# Side-chain replacements in a nanobody modeled against a bacterial DUF2185 protein

The starting design is a 124-residue nanobody that rests its three binding loops, CDR1 to CDR3, on strands and neighboring loops of a bacterial DUF2185 domain-containing protein. Every structure here is computed, and every binding outcome is a prediction from a modeled interface, not a measurement.

Target sequence: MIEPWPFLDPRNVAVFTTQSVLENRAPILMVTHDEDDGSWQFLDGTVPKTEDGRIMGLEEIVSKDHSILELADLPEGWMAYRQTPLSPWKRMKHGSSNYEE

Starting design: DVQLVESGGGLVHPGGSLRLSCAASGRIFSRMILGWFRQAPGKDREFVAAISWSRGYTYYADSVQGRFTISRDNDKNSVYLQMNSLKPEDTAVYYCAADEIKNWTSDTDDAAYWGRGTQVTVSS

Folding the sequences together gives this model.
Amino acid sequence: MIEPWPFLDPRNVAVFTTQSVLENRAPILMVTHDEDDGSWQFLDGTVPKTEDGRIMGLEEIVSKDHSILELADLPEGWMAYRQTPLSPWKRMKHGSSNYEE
Amino acid sequence: DVQLVESGGGLVHPGGSLRLSCAASGRIFSRMILGWFRQAPGKDREFVAAISWSRGYTYYADSVQGRFTISRDNDKNSVYLQMNSLKPEDTAVYYCAADEIKNWTSDTDDAAYWGRGTQVTVSS
Repeated sequence: MIEPWPFLDPRNVAVFTTQSVLENRAPILMVTHDEDDGSWQFLDGTVPKTEDGRIMGLEEIVSKDHSILELADLPEGWMAYRQTPLSPWKRMKHGSSNYEE
Repeated sequence: DVQLVESGGGLVHPGGSLRLSCAASGRIFSRMILGWFRQAPGKDREFVAAISWSRGYTYYADSVQGRFTISRDNDKNSVYLQMNSLKPEDTAVYYCAADEIKNWTSDTDDAAYWGRGTQVTVSS
């Protein structure tokens, strides 16, 4: 169990990811905190097909990649991107015209 | 408000298939998750499968992974559970449930909206 828990969301809140991330076949390179529904997405930086989308618990995702803890204060309507799992997260407002970051 | 009505339950032999439907009335917002829970006599209600309304993303309990498929039809305001390779252990009342994603937990037993359930019986 991760302590202290830095998210406002409960440890077991549903979050979105992909089959490839869930199966450890792809790293998490993009995180969104959507303003429409308050949901989190954890993606490999590609646009997922609907059939590959998965729901997990938030603590489960954090357990796969502890760097996610630093994004606990990422505001709704924002996203974070990195080029590799060793790169620092870069934060930007969602839909801010950064077309290929 | 959302109201949920399940259908498609029945009696089936082991190895058989059933398709459950959950018809929703009222407005389903893009921020909703819908799912299925089941309760066998004398047991706690357990999670079966869930799907996000807008995104179509899915999650399954380990006991049903590979045998059950959840889907939705946005035009018909409906969610479906295709149950294949049914076992006597799958005998239960199946409930449709819904909540906003920010309130949905991975083992939710306190969703905002519940159907009345439909009986599935797997028996020789």

Numbering is sequential along each chain and follows no antibody scheme. In CDR2, Ser52, Arg55 and Tyr57 gather around target Phe16, while Thr58 forms backbone hydrogen bonds with target Gly53 and Ile55. In CDR3, Ile101 also meets target Phe16, and the backbones of Trp104 and Ser106 pair with target Ala14 and Asn12, respectively. CDR1 sets Arg31 against target Asp37 and Ile33 against target Ile55. Each step modifies the working design, meaning the best binder predicted so far, initially the starting sequence.

Step 1. Tyr57His changes a CDR2 ring that lies against target Phe16, Gly53 and Arg54. The replacement probably impairs binding. The variant has no reliable pose, but histidine's smaller, more polar ring may cover this patch less well.

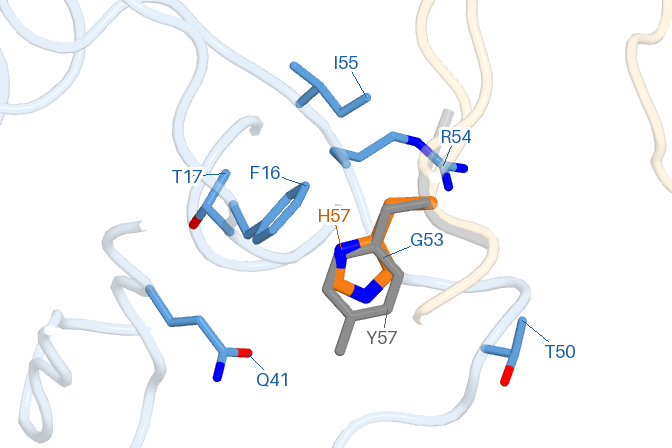
Tyr57His is laid onto the earlier design's pose near target Phe16, Gly53 and Arg54, with the old side chain gray, the new one orange and target residues blue. In every panel, a dashed line is a polar contact in that particular model; the text goes by what most predictions agree on, which may be fewer bonds.

Step 2. Trp104Phe alters the CDR3 residue that both contacts target Ala14 and pairs with its backbone. The predicted effect on this binder is lower affinity. The new contacts are uncertain. Since phenylalanine can form the same backbone bond, the loss of the larger ring is a plausible cause.

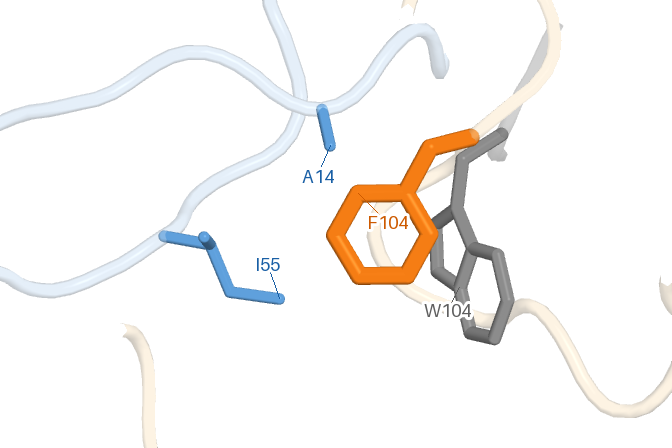
Trp104Phe is shown with target Ala14 and Ile55.

Step 3. Ile33Met+Lys102Ser changes a CDR1 contact with target Ile55 and a CDR3 lysine that only grazes target Val13 and Asp37. The binder bearing both is predicted to fall far short of the working design. No dependable pose emerges, and the loss cannot be assigned to either replacement.

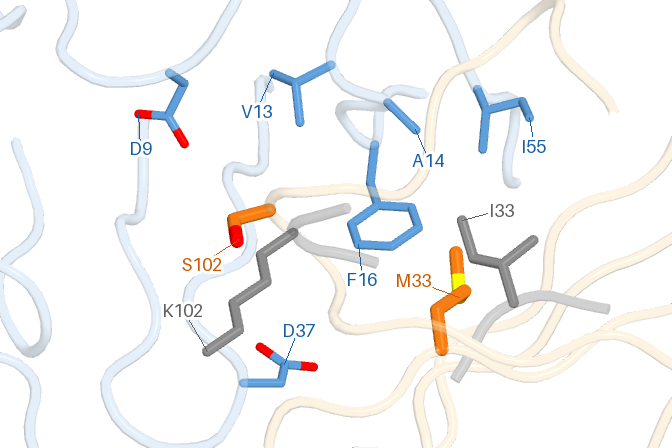
Ile33Met+Lys102Ser is shown with target Val13, Phe16, Asp37 and Ile55.

Step 4. Tyr57Glu puts an acid in place of the ring adjoining target Phe16, Gly53 and Arg54. Relative to the working design, the variant greatly reduces computed binding. Its placement is unresolved, but a flexible, charged side chain is likely a poor partner for the target's phenyl ring, even with an arginine nearby.

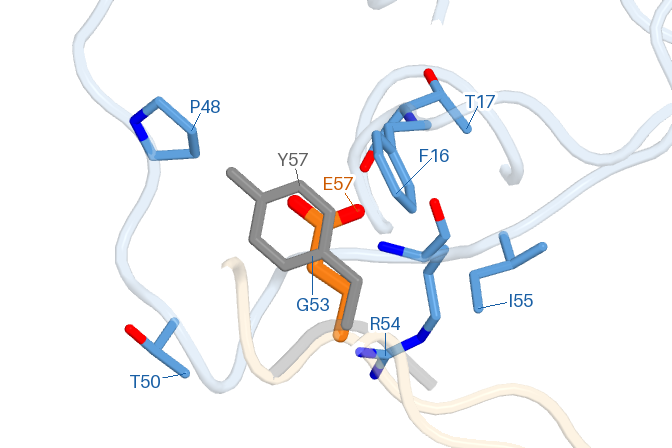
Tyr57Glu is laid onto the earlier design's pose beside target Phe16, Gly53 and Arg54.

Step 5. Thr105Asp introduces a charge where CDR3 leans on target Asn12. This replacement is expected to impair binding. The model gives no trustworthy contacts, although aspartate might disturb the backbone pairing on either side of it.

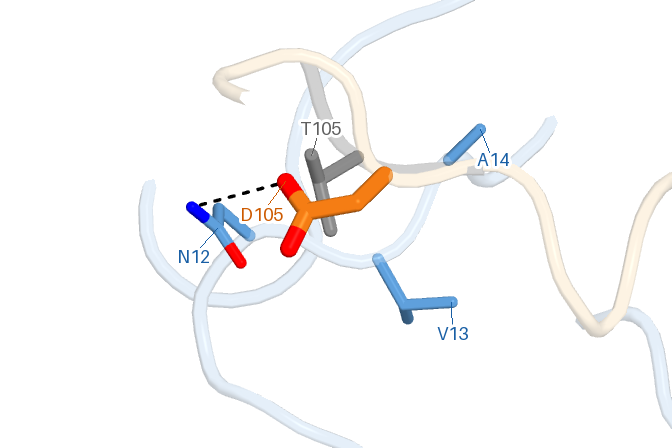
Thr105Asp is shown with target Asn12, Val13 and Ala14.

Step 6. Ala50Tyr+Gly56Gln enlarges two CDR2 residues that lightly brush target Ile55 and Thr50, respectively. The modeled effect is a steep drop in affinity, with no settled pose. Crowding by tyrosine or loss of glycine's backbone freedom could be responsible, and the pair does not separate them.

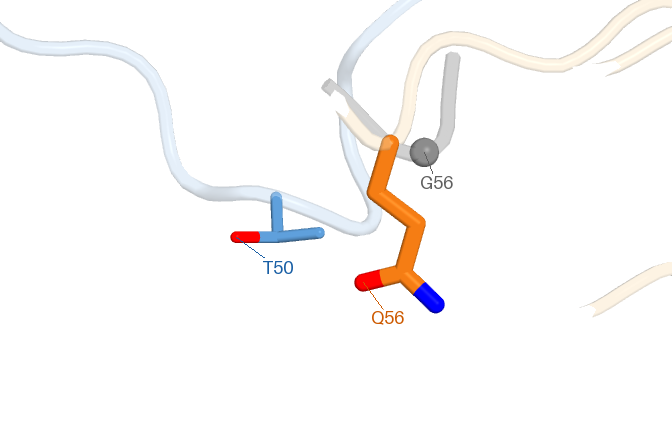
Gly56Gln is shown with target Thr50.

Step 7. Ser52Phe places a bulky ring where a small CDR2 residue meets target Phe16. The binder bearing it underperforms the working design by a wide predicted margin. Its contacts cannot be established, but there is probably too little room here for another ring.

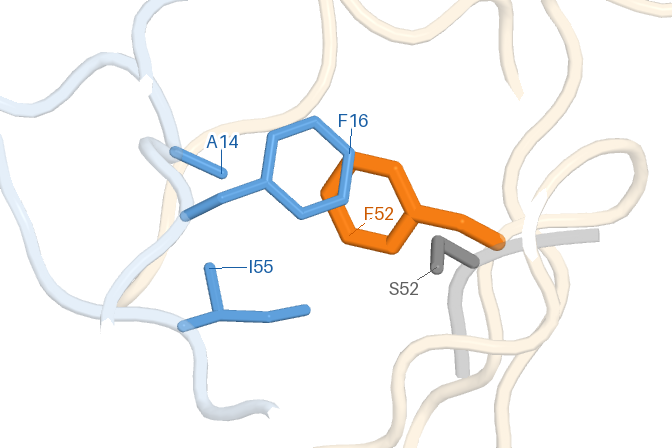
Ser52Phe is shown with target Ala14, Phe16 and Ile55.

Step 8. Glu100Asp+Trp104Phe shortens a CDR3 acid with no persistent target contact and again changes the tryptophan at target Ala14. Compared with the working design, the variant reduces predicted binding and lacks a reliable pose. Glu100Asp apparently does not offset the cost of Trp104Phe seen in step 2.

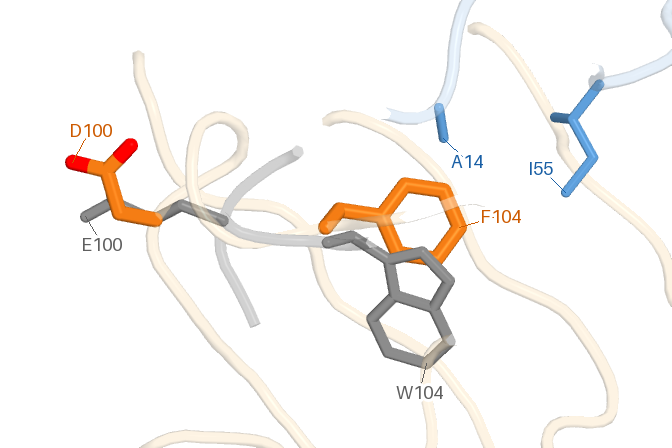
Glu100Asp+Trp104Phe is shown with target Ala14 and Ile55.

Step 9. Arg55Tyr replaces a CDR2 arginine that forms a salt bridge with target Asp34, hydrogen-bonds to target Gln41, and lies against both that glutamine and target Phe16. The change probably weakens binding. The new arrangement is uncertain, but a neutral tyrosine cannot keep the salt bridge, which may explain the loss.

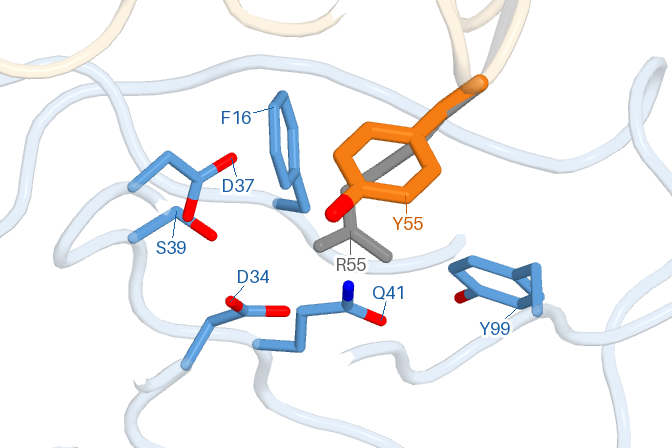
Arg55Tyr is shown with target Phe16, Asp34, Asp37 and Gln41.

Step 10. Tyr59Phe removes the hydroxyl from a CDR2 ring resting on target Ile55. Its computed effect is to lower affinity, so the starting sequence remains the working design. No firm pose explains this, though the position may prefer a side chain with a polar tip.

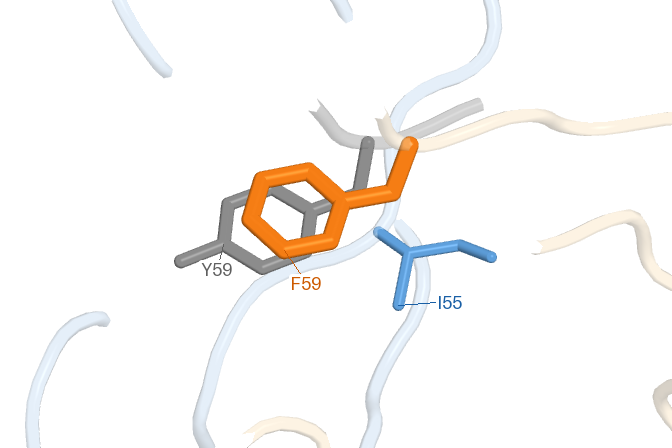
Tyr59Phe is shown with target Ile55.

Step 11. Tyr57Phe+Ile101Val removes the hydroxyl from the ring beside target Phe16, Gly53 and Arg54, and trims a CDR3 residue touching target Ala14, Phe16 and Asp37. The binder bearing this pair is predicted to outperform the working design by a large margin and takes its place. Binder Phe57 keeps the tyrosine's contacts and adds target Pro48 and Ile55, while binder Val101 retains target Phe16. A wholly nonpolar ring may settle more closely into the patch, but neither replacement is tested alone.

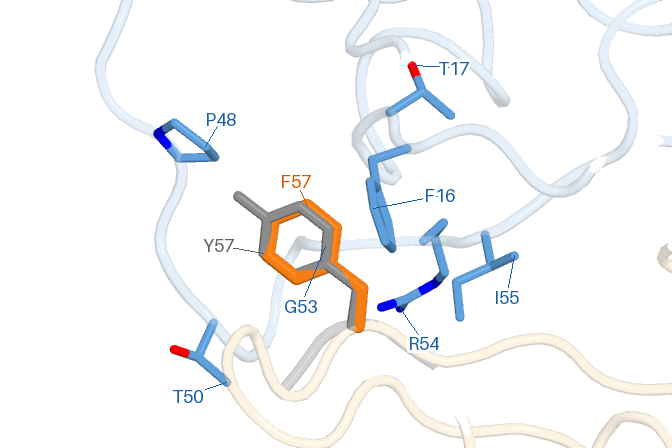
Tyr57Phe is shown with target Phe16, Pro48, Gly53, Arg54 and Ile55.

Step 12. Ile51Val+Thr58Ile changes a CDR2 residue that skims target Ile55 and the threonine whose backbone pairs with target Gly53 and Ile55. Relative to the working design, the variant reduces modeled binding and is set aside. Binder Ile58 keeps the backbone bonds and now touches target Arg54, while binder Phe57 loses target Ile55. These small changes do not clearly explain the result.

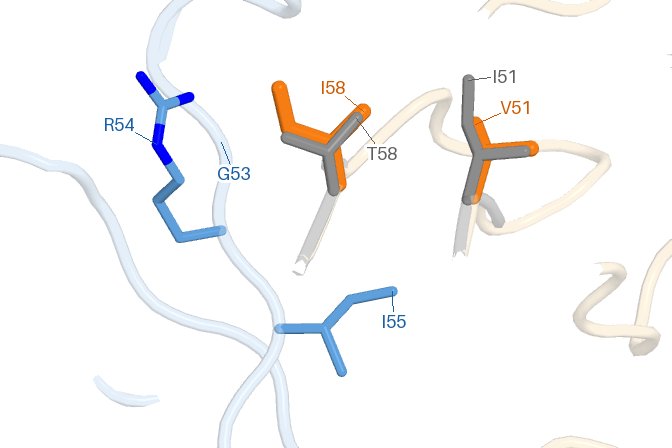
Ile51Val+Thr58Ile is shown with target Gly53, Arg54 and Ile55.

Step 13. Phe29Leu alters a CDR1 residue that makes no consistent contact with the target. It is expected to improve binding and is carried forward. Leu29 has no steady contact either, but binder Arg55 gains a hydrogen bond to target Ser39, suggesting an indirect effect on loop positioning. Binder Phe57 again loses target Ile55, so that contact seems dispensable.

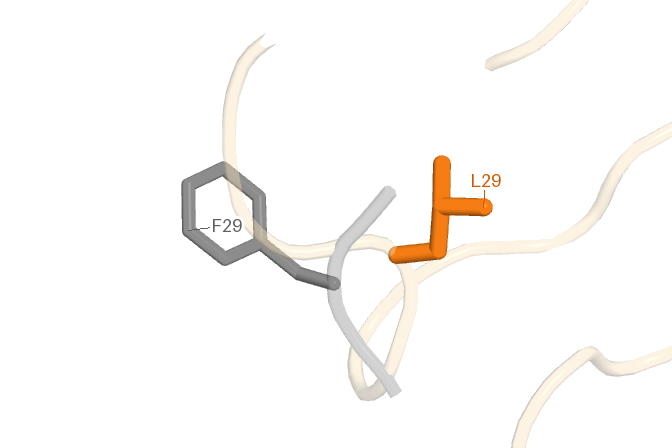
Phe29Leu is shown with no target residue near enough to draw.

Step 14. Phe57Val substitutes a short, branched side chain for the ring spanning target Phe16, Pro48, Gly53 and Arg54. The predicted effect is much lower affinity, and Phe57 stays. The variant cannot be placed with confidence. Together with the histidine and glutamate results, this suggests that the site needs the breadth of a six-membered aromatic ring as well as nonpolar character.

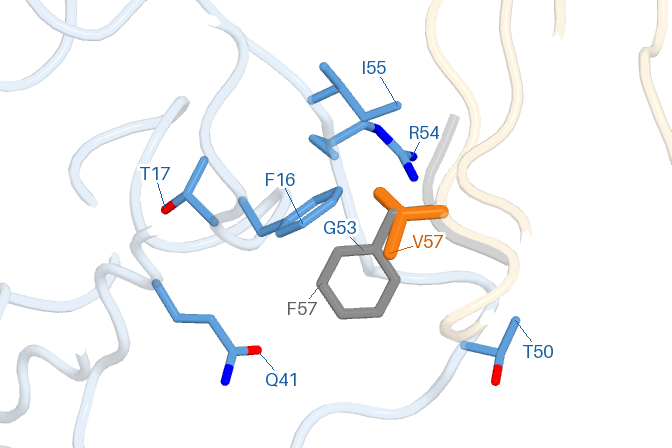
Phe57Val is laid onto the earlier design's pose near target Phe16, Gly53 and Arg54.

Step 15. Ser52Thr+Val101Thr changes two binder residues touching target Phe16, with the valine now also meeting target Ser39. The binder bearing them is computed to underperform the working design and is dropped. Both threonines still reach target Phe16, and Thr101 contacts and hydrogen-bonds to target Asp37, but the pose shifts. Binder Ile33 gains target Phe16, and binder Ser54 and Thr58 gain hydrogen bonds to target Asp36 and the target Thr50 backbone, respectively. Meanwhile, binder Arg55 loses its contact with target Phe16, its salt bridge to target Asp37 and its hydrogen bond to target Ser39. The arginine's losses may outweigh the gains.

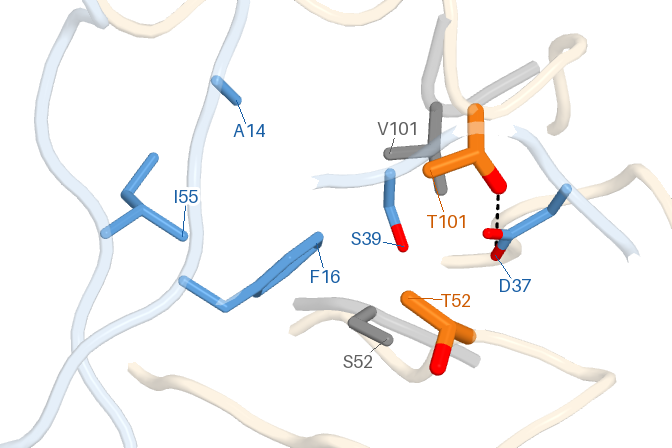
Ser52Thr+Val101Thr is shown with target Phe16, Asp37 and Ser39.

Step 16. Tyr59Lys+Ser106Pro replaces the CDR2 ring on target Ile55 and a CDR3 serine hydrogen-bonded to the backbone of target Asn12. Relative to the working design, the variant improves predicted binding and is retained. Binder Lys59 still lies against target Ile55, and binder Ile33 gains target Phe16. Binder Pro106 gives up the serine's hydrogen bonds and sits against target Ala14 and Met56. Added nonpolar contact may repay the lost bonds, and lysine, like tyrosine, offers a nonpolar body with a polar tip. The individual contributions remain unknown.

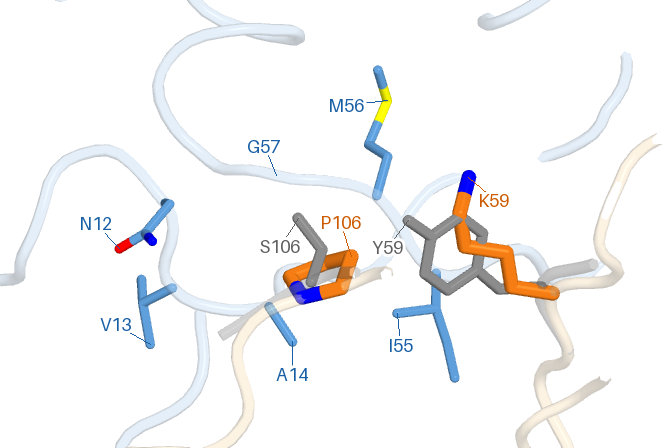
Tyr59Lys+Ser106Pro is shown with target Asn12, Ala14, Ile55 and Met56.

The best design overall carries Phe29Leu+Tyr57Phe+Tyr59Lys+Ile101Val+Ser106Pro. It is predicted to bind far better than the starting design, and its interface is modeled with confidence.

Final design: DVQLVESGGGLVHPGGSLRLSCAASGRILSRMILGWFRQAPGKDREFVAAISWSRGFTKYADSVQGRFTISRDNDKNSVYLQMNSLKPEDTAVYYCAADEVKNWTPDTDDAAYWGRGTQVTVSS

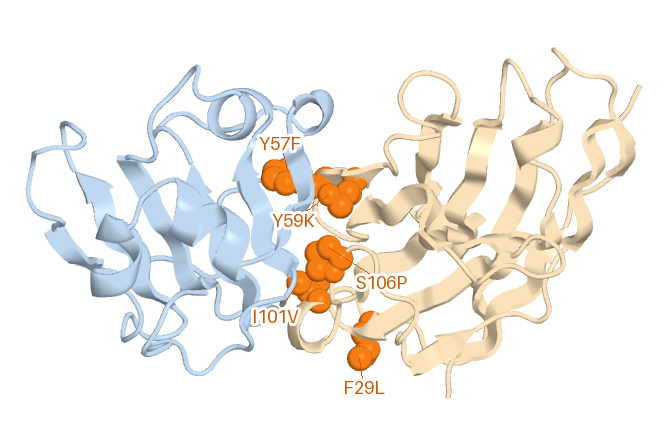
The whole final complex is shown with the target pale blue, the binder pale orange and the side chains that differ from the start as orange spheres.

The predictions favor a binder that surrounds target Phe16 with a phenyl ring at position 57, a small residue at 52, and aliphatic side chains at 33 and 101. They favor arginine at binder position 55, where it reaches the same ring and pairs with target Asp34 and Asp37. Backbone bonds flank this center, from binder Thr58 to target Gly53 and Ile55 and from binder Trp104 to target Ala14. Leucine at binder position 29 appears to help indirectly, while Lys59 with Pro106, like Phe57 with Val101, is supported as a pair.

On the binder, the predictions disfavor smaller or charged side chains at 57, bulk at 52, tyrosine at 55, phenylalanine at 59 or 104, and aspartate at 105. They also disfavor enlarging positions 50 and 56 together, and gaining hydrogen bonds at the expense of the Arg55 contacts.